User: A phenylalanine on a loop just past a helix marks this site on the P27 family phage terminase small subunit, from the Terrabacteria group. What does a minibinder need here?

Target: MEKTKINIEYLRLKSLFSSVDETKTELVDSLIQQAAFMKVELGILQNQIRIHGAVQVSSKGAQRQTEAAKYYTKLVNSYGTVIKTLNSIMGKNIIDEDDEFDKFIGRMSE

Starting binder: SNHPARARAFAESGVTEPELDRLMKRHTGAVRSAVVKYLLNFRPEVGDRAIGFLRMYLREKGLSPAETSVVADRVADLLDI

Predicted starting complex, target first:
Amino acid sequence: MEKTKINIEYLRLKSLFSSVDETKTELVDSLIQQAAFMKVELGILQNQIRIHGAVQVSSKGAQRQTEAAKYYTKLVNSYGTVIKTLNSIMGKNIIDEDDEFDKFIGRMSE
Amino acid sequence: SNHPARARAFAESGVTEPELDRLMKRHTGAVRSAVVKYLLNFRPEVGDRAIGFLRMYLREKGLSPAETSVVADRVADLLDI
Repeated sequence: MEKTKINIEYLRLKSLFSSVDETKTELVDSLIQQAAFMKVELGILQNQIRIHGAVQVSSKGAQRQTEAAKYYTKLVNSYGTVIKTLNSIMGKNIIDEDDEFDKFIGRMSE
Repeated sequence: SNHPARARAFAESGVTEPELDRLMKRHTGAVRSAVVKYLLNFRPEVGDRAIGFLRMYLREKGLSPAETSVVADRVADLLDI
């Protein structure tokens, strides 16, 4: 079941980050596989956090992150790094439009 | 599901698959930025906002309503929303 979800996510990411030069094809595919696994795991952790909470409170009122929340925080950062790395590999030629879109969003947020 | 309705809308849009591919390629930076913002935030409401901004951006760049809708739908499919 989880393998099916990972493969679906792999195919989606592959369609977004396809077409690099031949020397980077294996690296990009490896990063996509890692990202797909991480995305499914993040979904599992989100559900655990929804059920059990992100914070537990001791009988004395001290607050602590649950283990799921701690792992989620680390994993989402790693996933973000992988996605940013993929985006960087894919293209110098999209940098100007990426900046233009971000500025457009900034104008709409005012 | 959202996919059957989107497939019908695409078929009725007058936009061909090669034309959609060209539009996606022309605006790869905006499409990827919208996708990255959703993926990094991992929240449906942020994804919907990102798609909404992408629609407005594409209209400002001169895409027709039909062209904008099929691009936005393709991106939403990629985000599984």

Advisor: Every structure and binding outcome here is computed, not measured. Each trial is compared with the parent, the best design so far. The starting binder has no reliable placement on the target.

User: What does A30V+L40D do in the binder's second helix?

Advisor: The pair is predicted to be damaging. Neither version docks convincingly, so contacts cannot explain why.

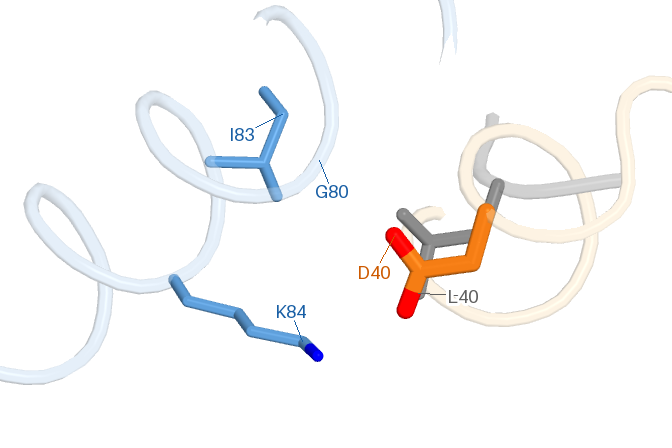
L40D near target Gly80, Ile83 and Lys84, with the old side chain gray, the new one orange and target residues blue. Here and below, any dashes link polar atoms that lie close in one sampled model; some don't hold up in repeat predictions, and the text doesn't count them.

User: And A30L+D80I, in that helix and the tail?

Advisor: This is predicted to be neutral. Both edits add hydrophobic surface, but the placement remains uncertain and the parent stays.

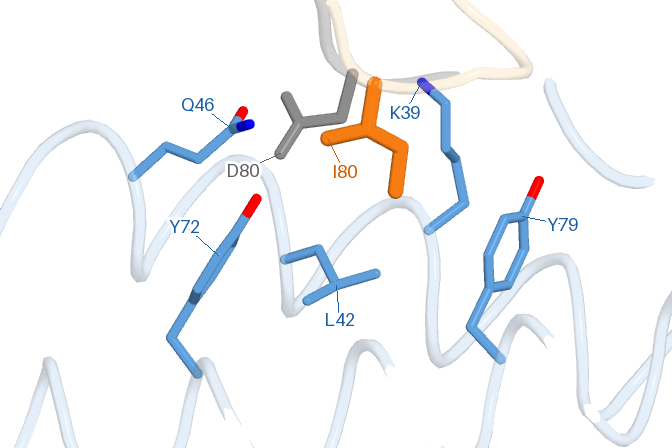
D80I near target Lys39, Leu42 and Tyr79, with the old binder overlaid on the new pose.

User: What about V36L+Y57D, in the second and third helices?

Advisor: It is expected to be a weaker binder. One side chain grows and a ring gives way to an acid, but there is no dependable pose to interpret.

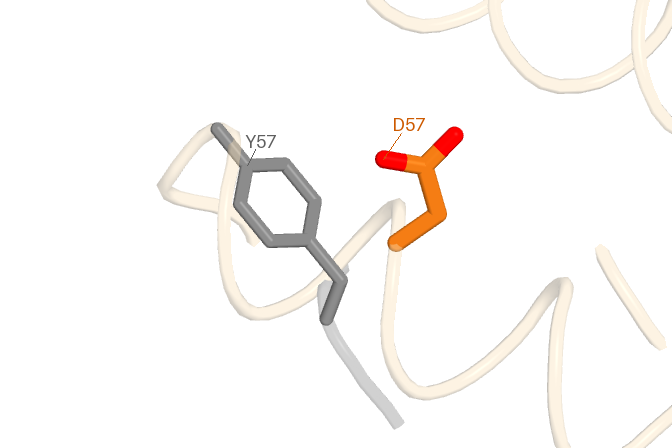
Y57D, with the old binder overlaid on the new pose and no target residue nearby.

User: How does T28Y+V35A fare in the second helix?

Advisor: The modelled interface improves greatly, and this becomes the parent. In a now well-defined pose, binder Tyr28 hydrogen-bonds to the backbone of target Leu16 and rests against Leu16 and Ile94. Binder Ala35 also meets Leu16, and its small size may let the helix settle closer. Either edit could be responsible.

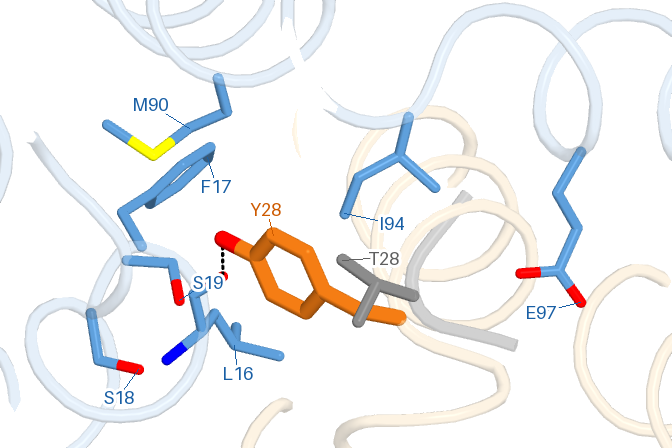
T28Y among target Leu16, Phe17, Met90 and Ile94.

User: And A34I+L78Q?

Advisor: That is predicted to be highly deleterious. Binder position 34 still touches target Phe101. In the binder's fourth helix, Leu78 covers target Arg12, Ser15 and Leu16, whereas glutamine keeps only Leu16. A polar amide may suit that patch poorly, though the bulkier Ile34 could also contribute.

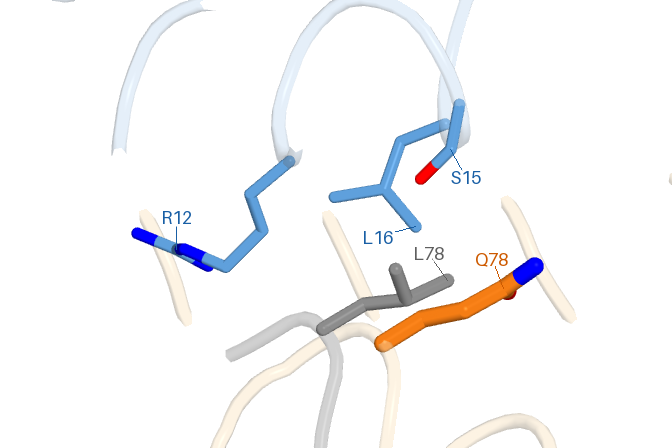
L78Q beside target Arg12, Ser15 and Leu16.

User: What about D77N, next door?

Advisor: It is predicted to be tolerated, and the parent stays. Acid and amide both merely graze target Arg12, so this charge seems to matter little.

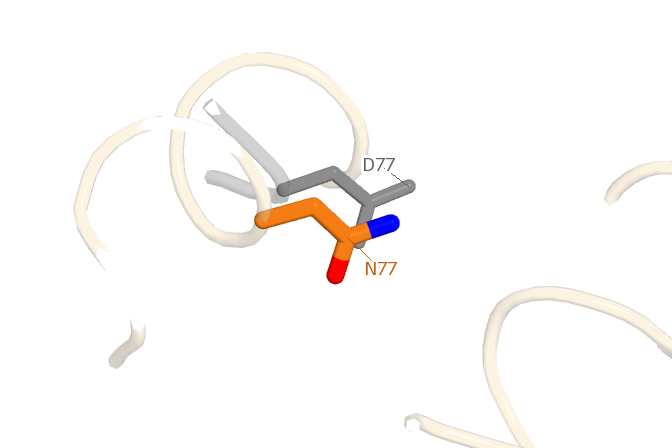
D77N, with no target residue close enough to show.

User: What happens with S33F+V36I?

Advisor: The modelled interface deteriorates. Binder Phe33 keeps target Phe101 and reaches Ile105, but gives up serine's hydrogen bond to Asp102. Binder Lys37 also loses its salt bridge to that aspartate. Position 36 keeps the same partners, so the lost polar contacts are a plausible cause.

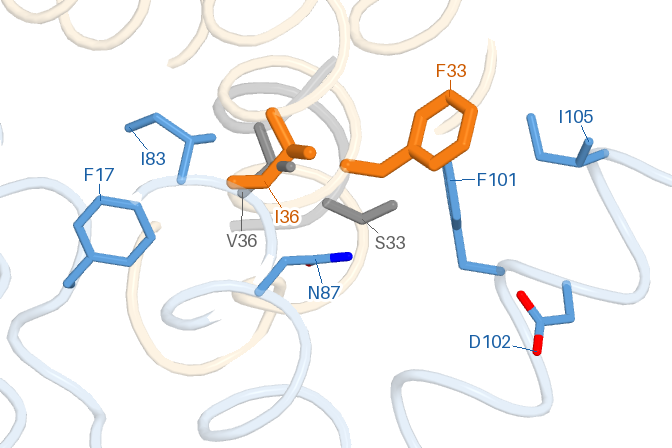
S33F+V36I with target Phe17, Ile83, Asn87, Phe101, Asp102 and Ile105.

User: And V36Y+L39I?

Advisor: This is expected to be a much weaker binder, with no reliable pose. In the parent, Val36 and Leu39 both sit against target Ile83 and Phe17, the loop phenylalanine. Tyrosine may be too large there, or isoleucine's branching may fit badly.

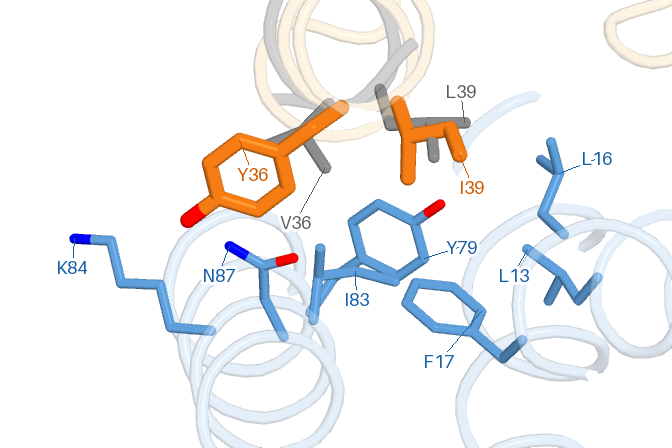
V36Y+L39I near target Leu13, Phe17, Ile83 and Asn87.

User: What does L54S do in the third helix?

Advisor: It is predicted to be severely damaging. Binder Leu54 lies against target Phe101, and with serine the docking becomes uncertain. A small polar group probably cannot replace that packing, and may also loosen the binder's fold.

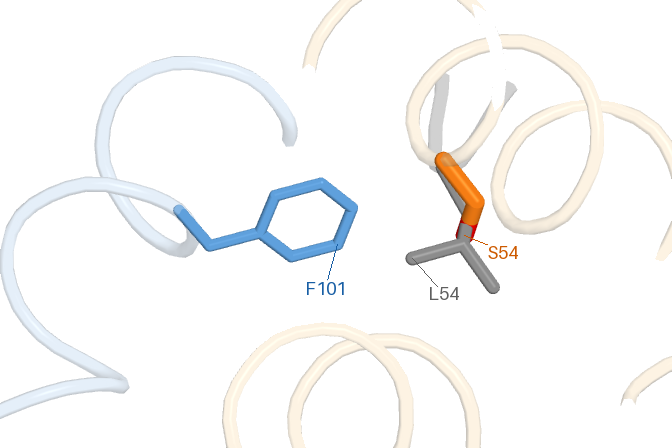
L54S beside target Phe101.

User: How about L54F+D80I?

Advisor: The modelled interface deteriorates sharply. Binder Phe54 still meets target Phe101, but Ile80 loses aspartate's salt bridge to target Arg12, and binder His27 and Tyr57 lose hydrogen bonds to target Glu97. Either the larger ring or the missing charge could be at fault.

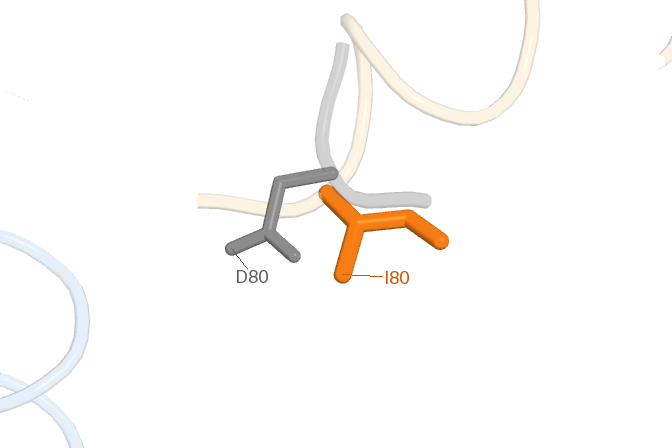
D80I, with the old binder superimposed on the new pose and no target residue in range.

User: And Y28W+A35M?

Advisor: The pair is predicted to be deleterious. Binder Trp28 loses tyrosine's hydrogen bond and packing. Met35 still touches target Leu16, but binder Leu78 leaves Leu16 and binder Leu39 leaves target Phe17. The extra bulk may prop the surfaces apart.

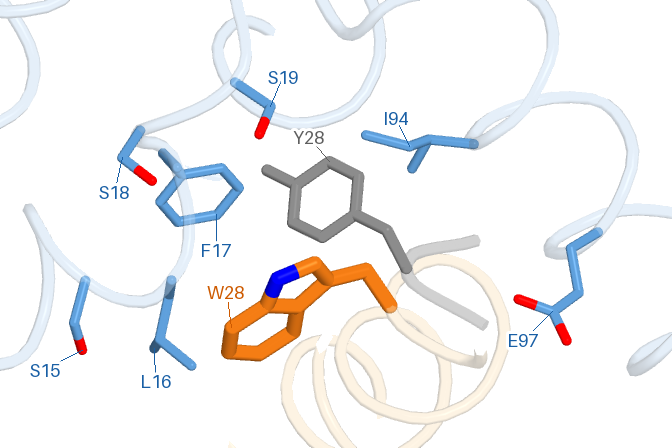
Y28W near target Ser15, Leu16, Ile94 and Glu97.

User: What about V36S alone?

Advisor: It is predicted to be neutral and is not kept. Valine's packing against target Phe17, Ile83 and Asn87 gives way to a hydrogen bond with Asn87, which may compensate.

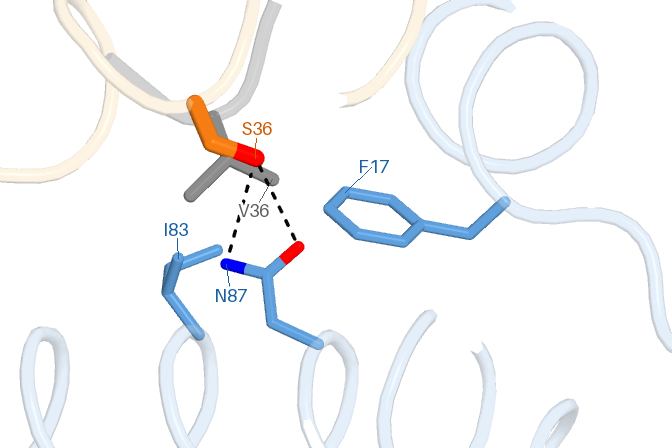
V36S with target Phe17, Ile83 and Asn87.

User: How does Y28A+F42D fare?

Advisor: It is predicted to be advantageous and becomes the parent. In a binder loop, Phe42 lies against target Lys39, Leu42 and Tyr79, whereas Asp42 forms a salt bridge with that lysine. Binder Ala28 only brushes the target. The charge pair may outweigh the lost packing, though neither edit is isolated, and the pose evidently survives without Tyr28.

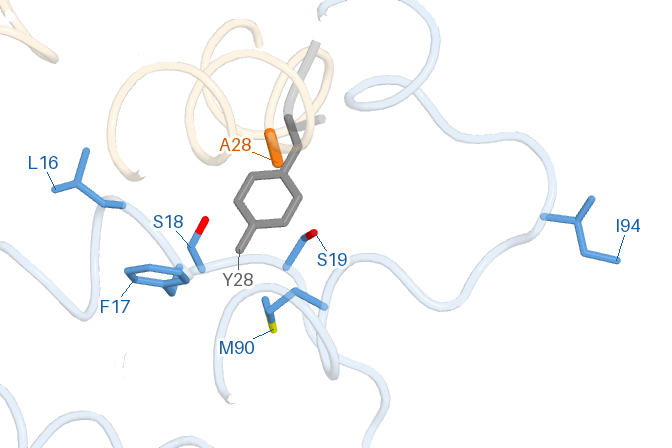
Y28A near target Leu16, Ser19 and Ile94.

User: And M56W, in the third helix?

Advisor: This is expected to be a stronger binder and is carried forward. The contacts do not readily explain it: methionine touches target Phe104 and Met108, tryptophan has no lasting partner, and some polar contacts disappear elsewhere. The benefit may be indirect, since binder Val31 now reaches target Leu16 and binder Phe53 reaches target Phe104.

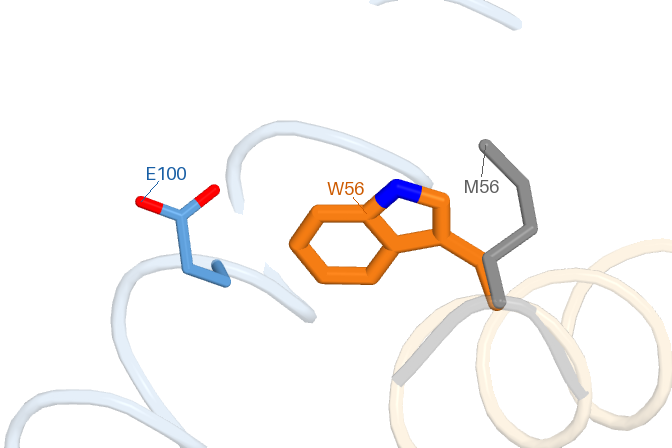
M56W near target Glu100, with the old binder overlaid on the new pose.

User: What does L40R+R49F do?

Advisor: It is predicted to be damaging. Binder Leu40 fits against target Gly80, Ile83 and Lys84, while arginine loses Gly80 and puts its positive charge beside Lys84. Repulsion may outweigh the contact that binder Phe49 adds with target Ile105.

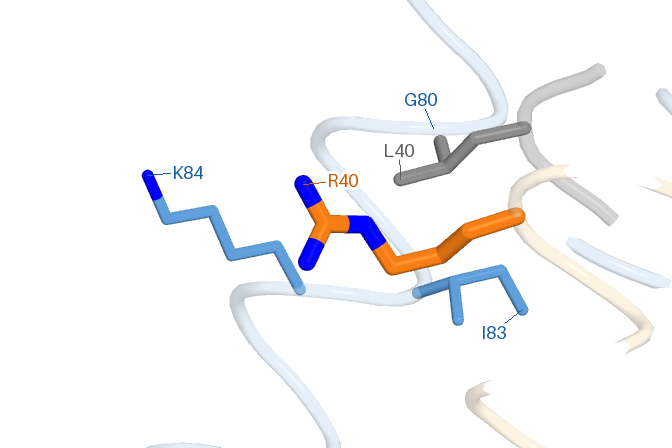
L40R facing target Gly80, Ile83 and Lys84.

User: And A30R+K37I?

Advisor: The modelled interface deteriorates. Neither original residue holds a stable contact in this parent, whereas Arg30 forms salt bridges with target Asp98 and Asp102, and Ile37 meets target Ile105. However, the pose shifts and binder Val31 leaves target Leu16, which may cost more than those contacts bring.

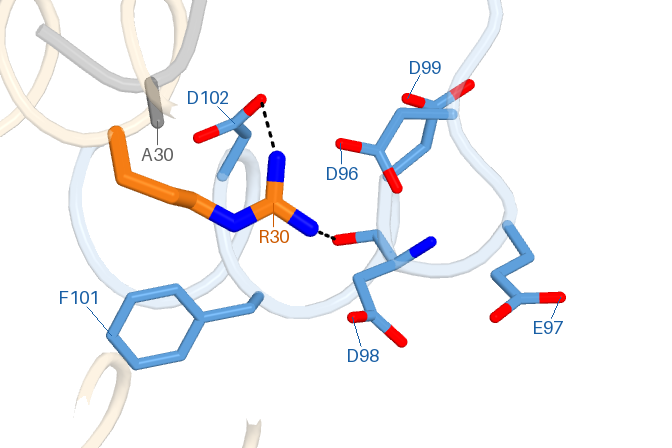
A30R among target Asp98, Phe101 and Asp102.

User: What about K37E+Y57R?

Advisor: The pair is predicted to be tolerated, leaving the parent in place. Binder Glu37 gains contact with target Phe101, and Arg57 forms a salt bridge with target Glu97, which tyrosine simply rests against. Binder Glu60 ends up near target Glu100, where repulsion may cancel any gain.

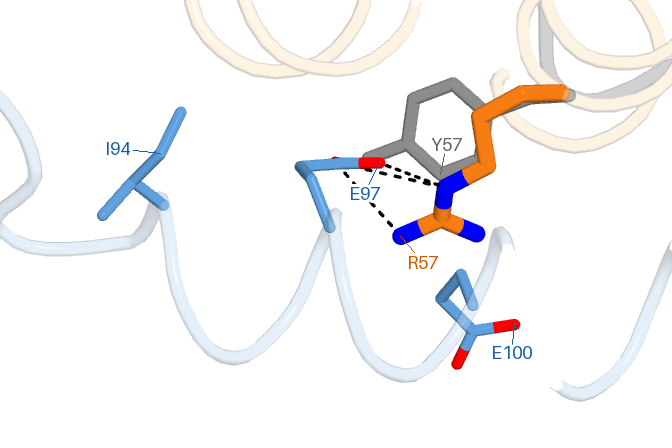
Y57R with target Ile94, Glu97 and Glu100.

User: How does L40R+W56N fare?

Advisor: A far weaker binder is expected. Arg40 again sits near target Lys84. Binder Asn56 gains contact with target Phe104, but binder Phe53 loses it, and the links from binder Asp42 to target Lys39 and binder Arg32 to target Asn87 break. Arg40 is a recurring suspect, though removing tryptophan may add to the damage.

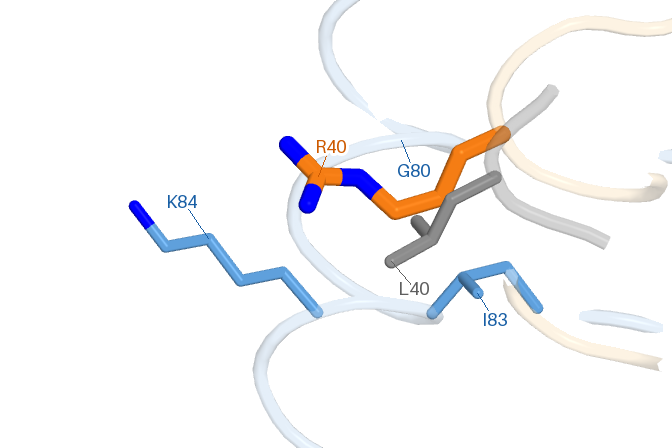
L40R beside target Gly80, Ile83 and Lys84.

User: And A35G?

Advisor: It is predicted to be deleterious. Without alanine's methyl group, binder position 35 loses target Leu16, as does binder Val31. Glycine probably leaves a gap and may make the helix less stable.

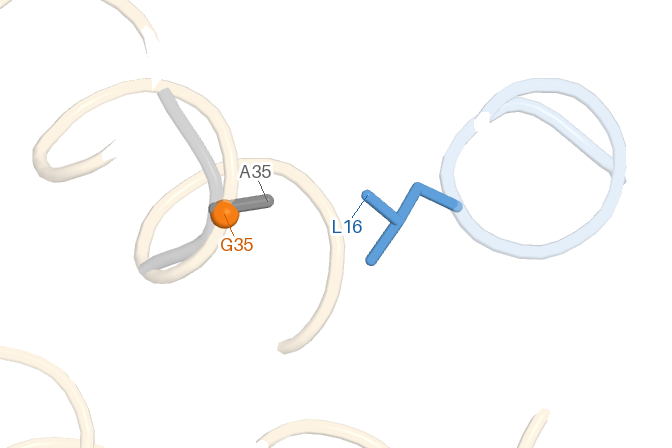
A35G opposite target Leu16.

User: Which design is best overall?

Advisor: The one carrying T28A+V35A+F42D+M56W, which is expected to be a much stronger binder than the start.

Its sequence: SNHPARARAFAESGVTEPELDRLMKRHAGAVRSAAVKYLLNDRPEVGDRAIGFLRWYLREKGLSPAETSVVADRVADLLDI

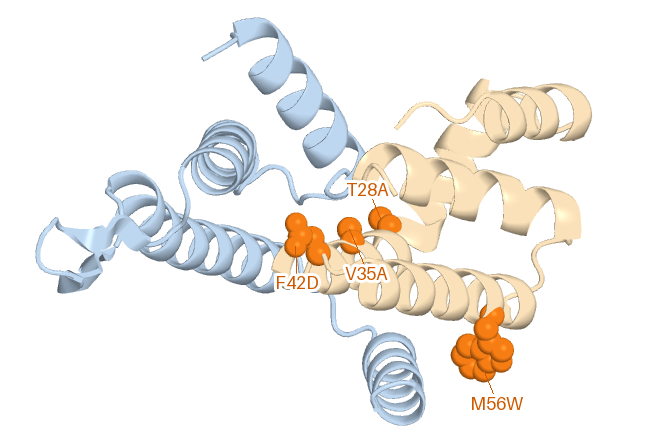
The final complex, with the target pale blue, the binder pale orange and side chains that differ from the start as orange spheres.

User: What does this target want from a binder?

Advisor: The predictions favor a helix that lays compact hydrophobic side chains across target Leu16, Phe17 and Ile83. Binder Val31 and Ala35 meet Leu16, helped by Leu78 and Leu79, while binder Val36, Leu39 and Leu40 gather around Ile83. Alanine looks the best size at 35, and serine can stand in at 36.

Around that core, they favor binder Asp42 opposite target Lys39, and binder Arg32 hydrogen-bonded to target Asn87. On the third helix, aromatic Phe53 covers target Phe101 and Phe104, flanked by Arg49 on target Met108 and Tyr57 on target Glu97. Leucine at 54 and tryptophan at 56 are preferred, perhaps for indirect support.

They disfavor glycine at 35 and serine at 54. Paired edits also suggest, less firmly, avoiding a charge at 40, bulky residues at 35 or 36, and a polar side chain at 78.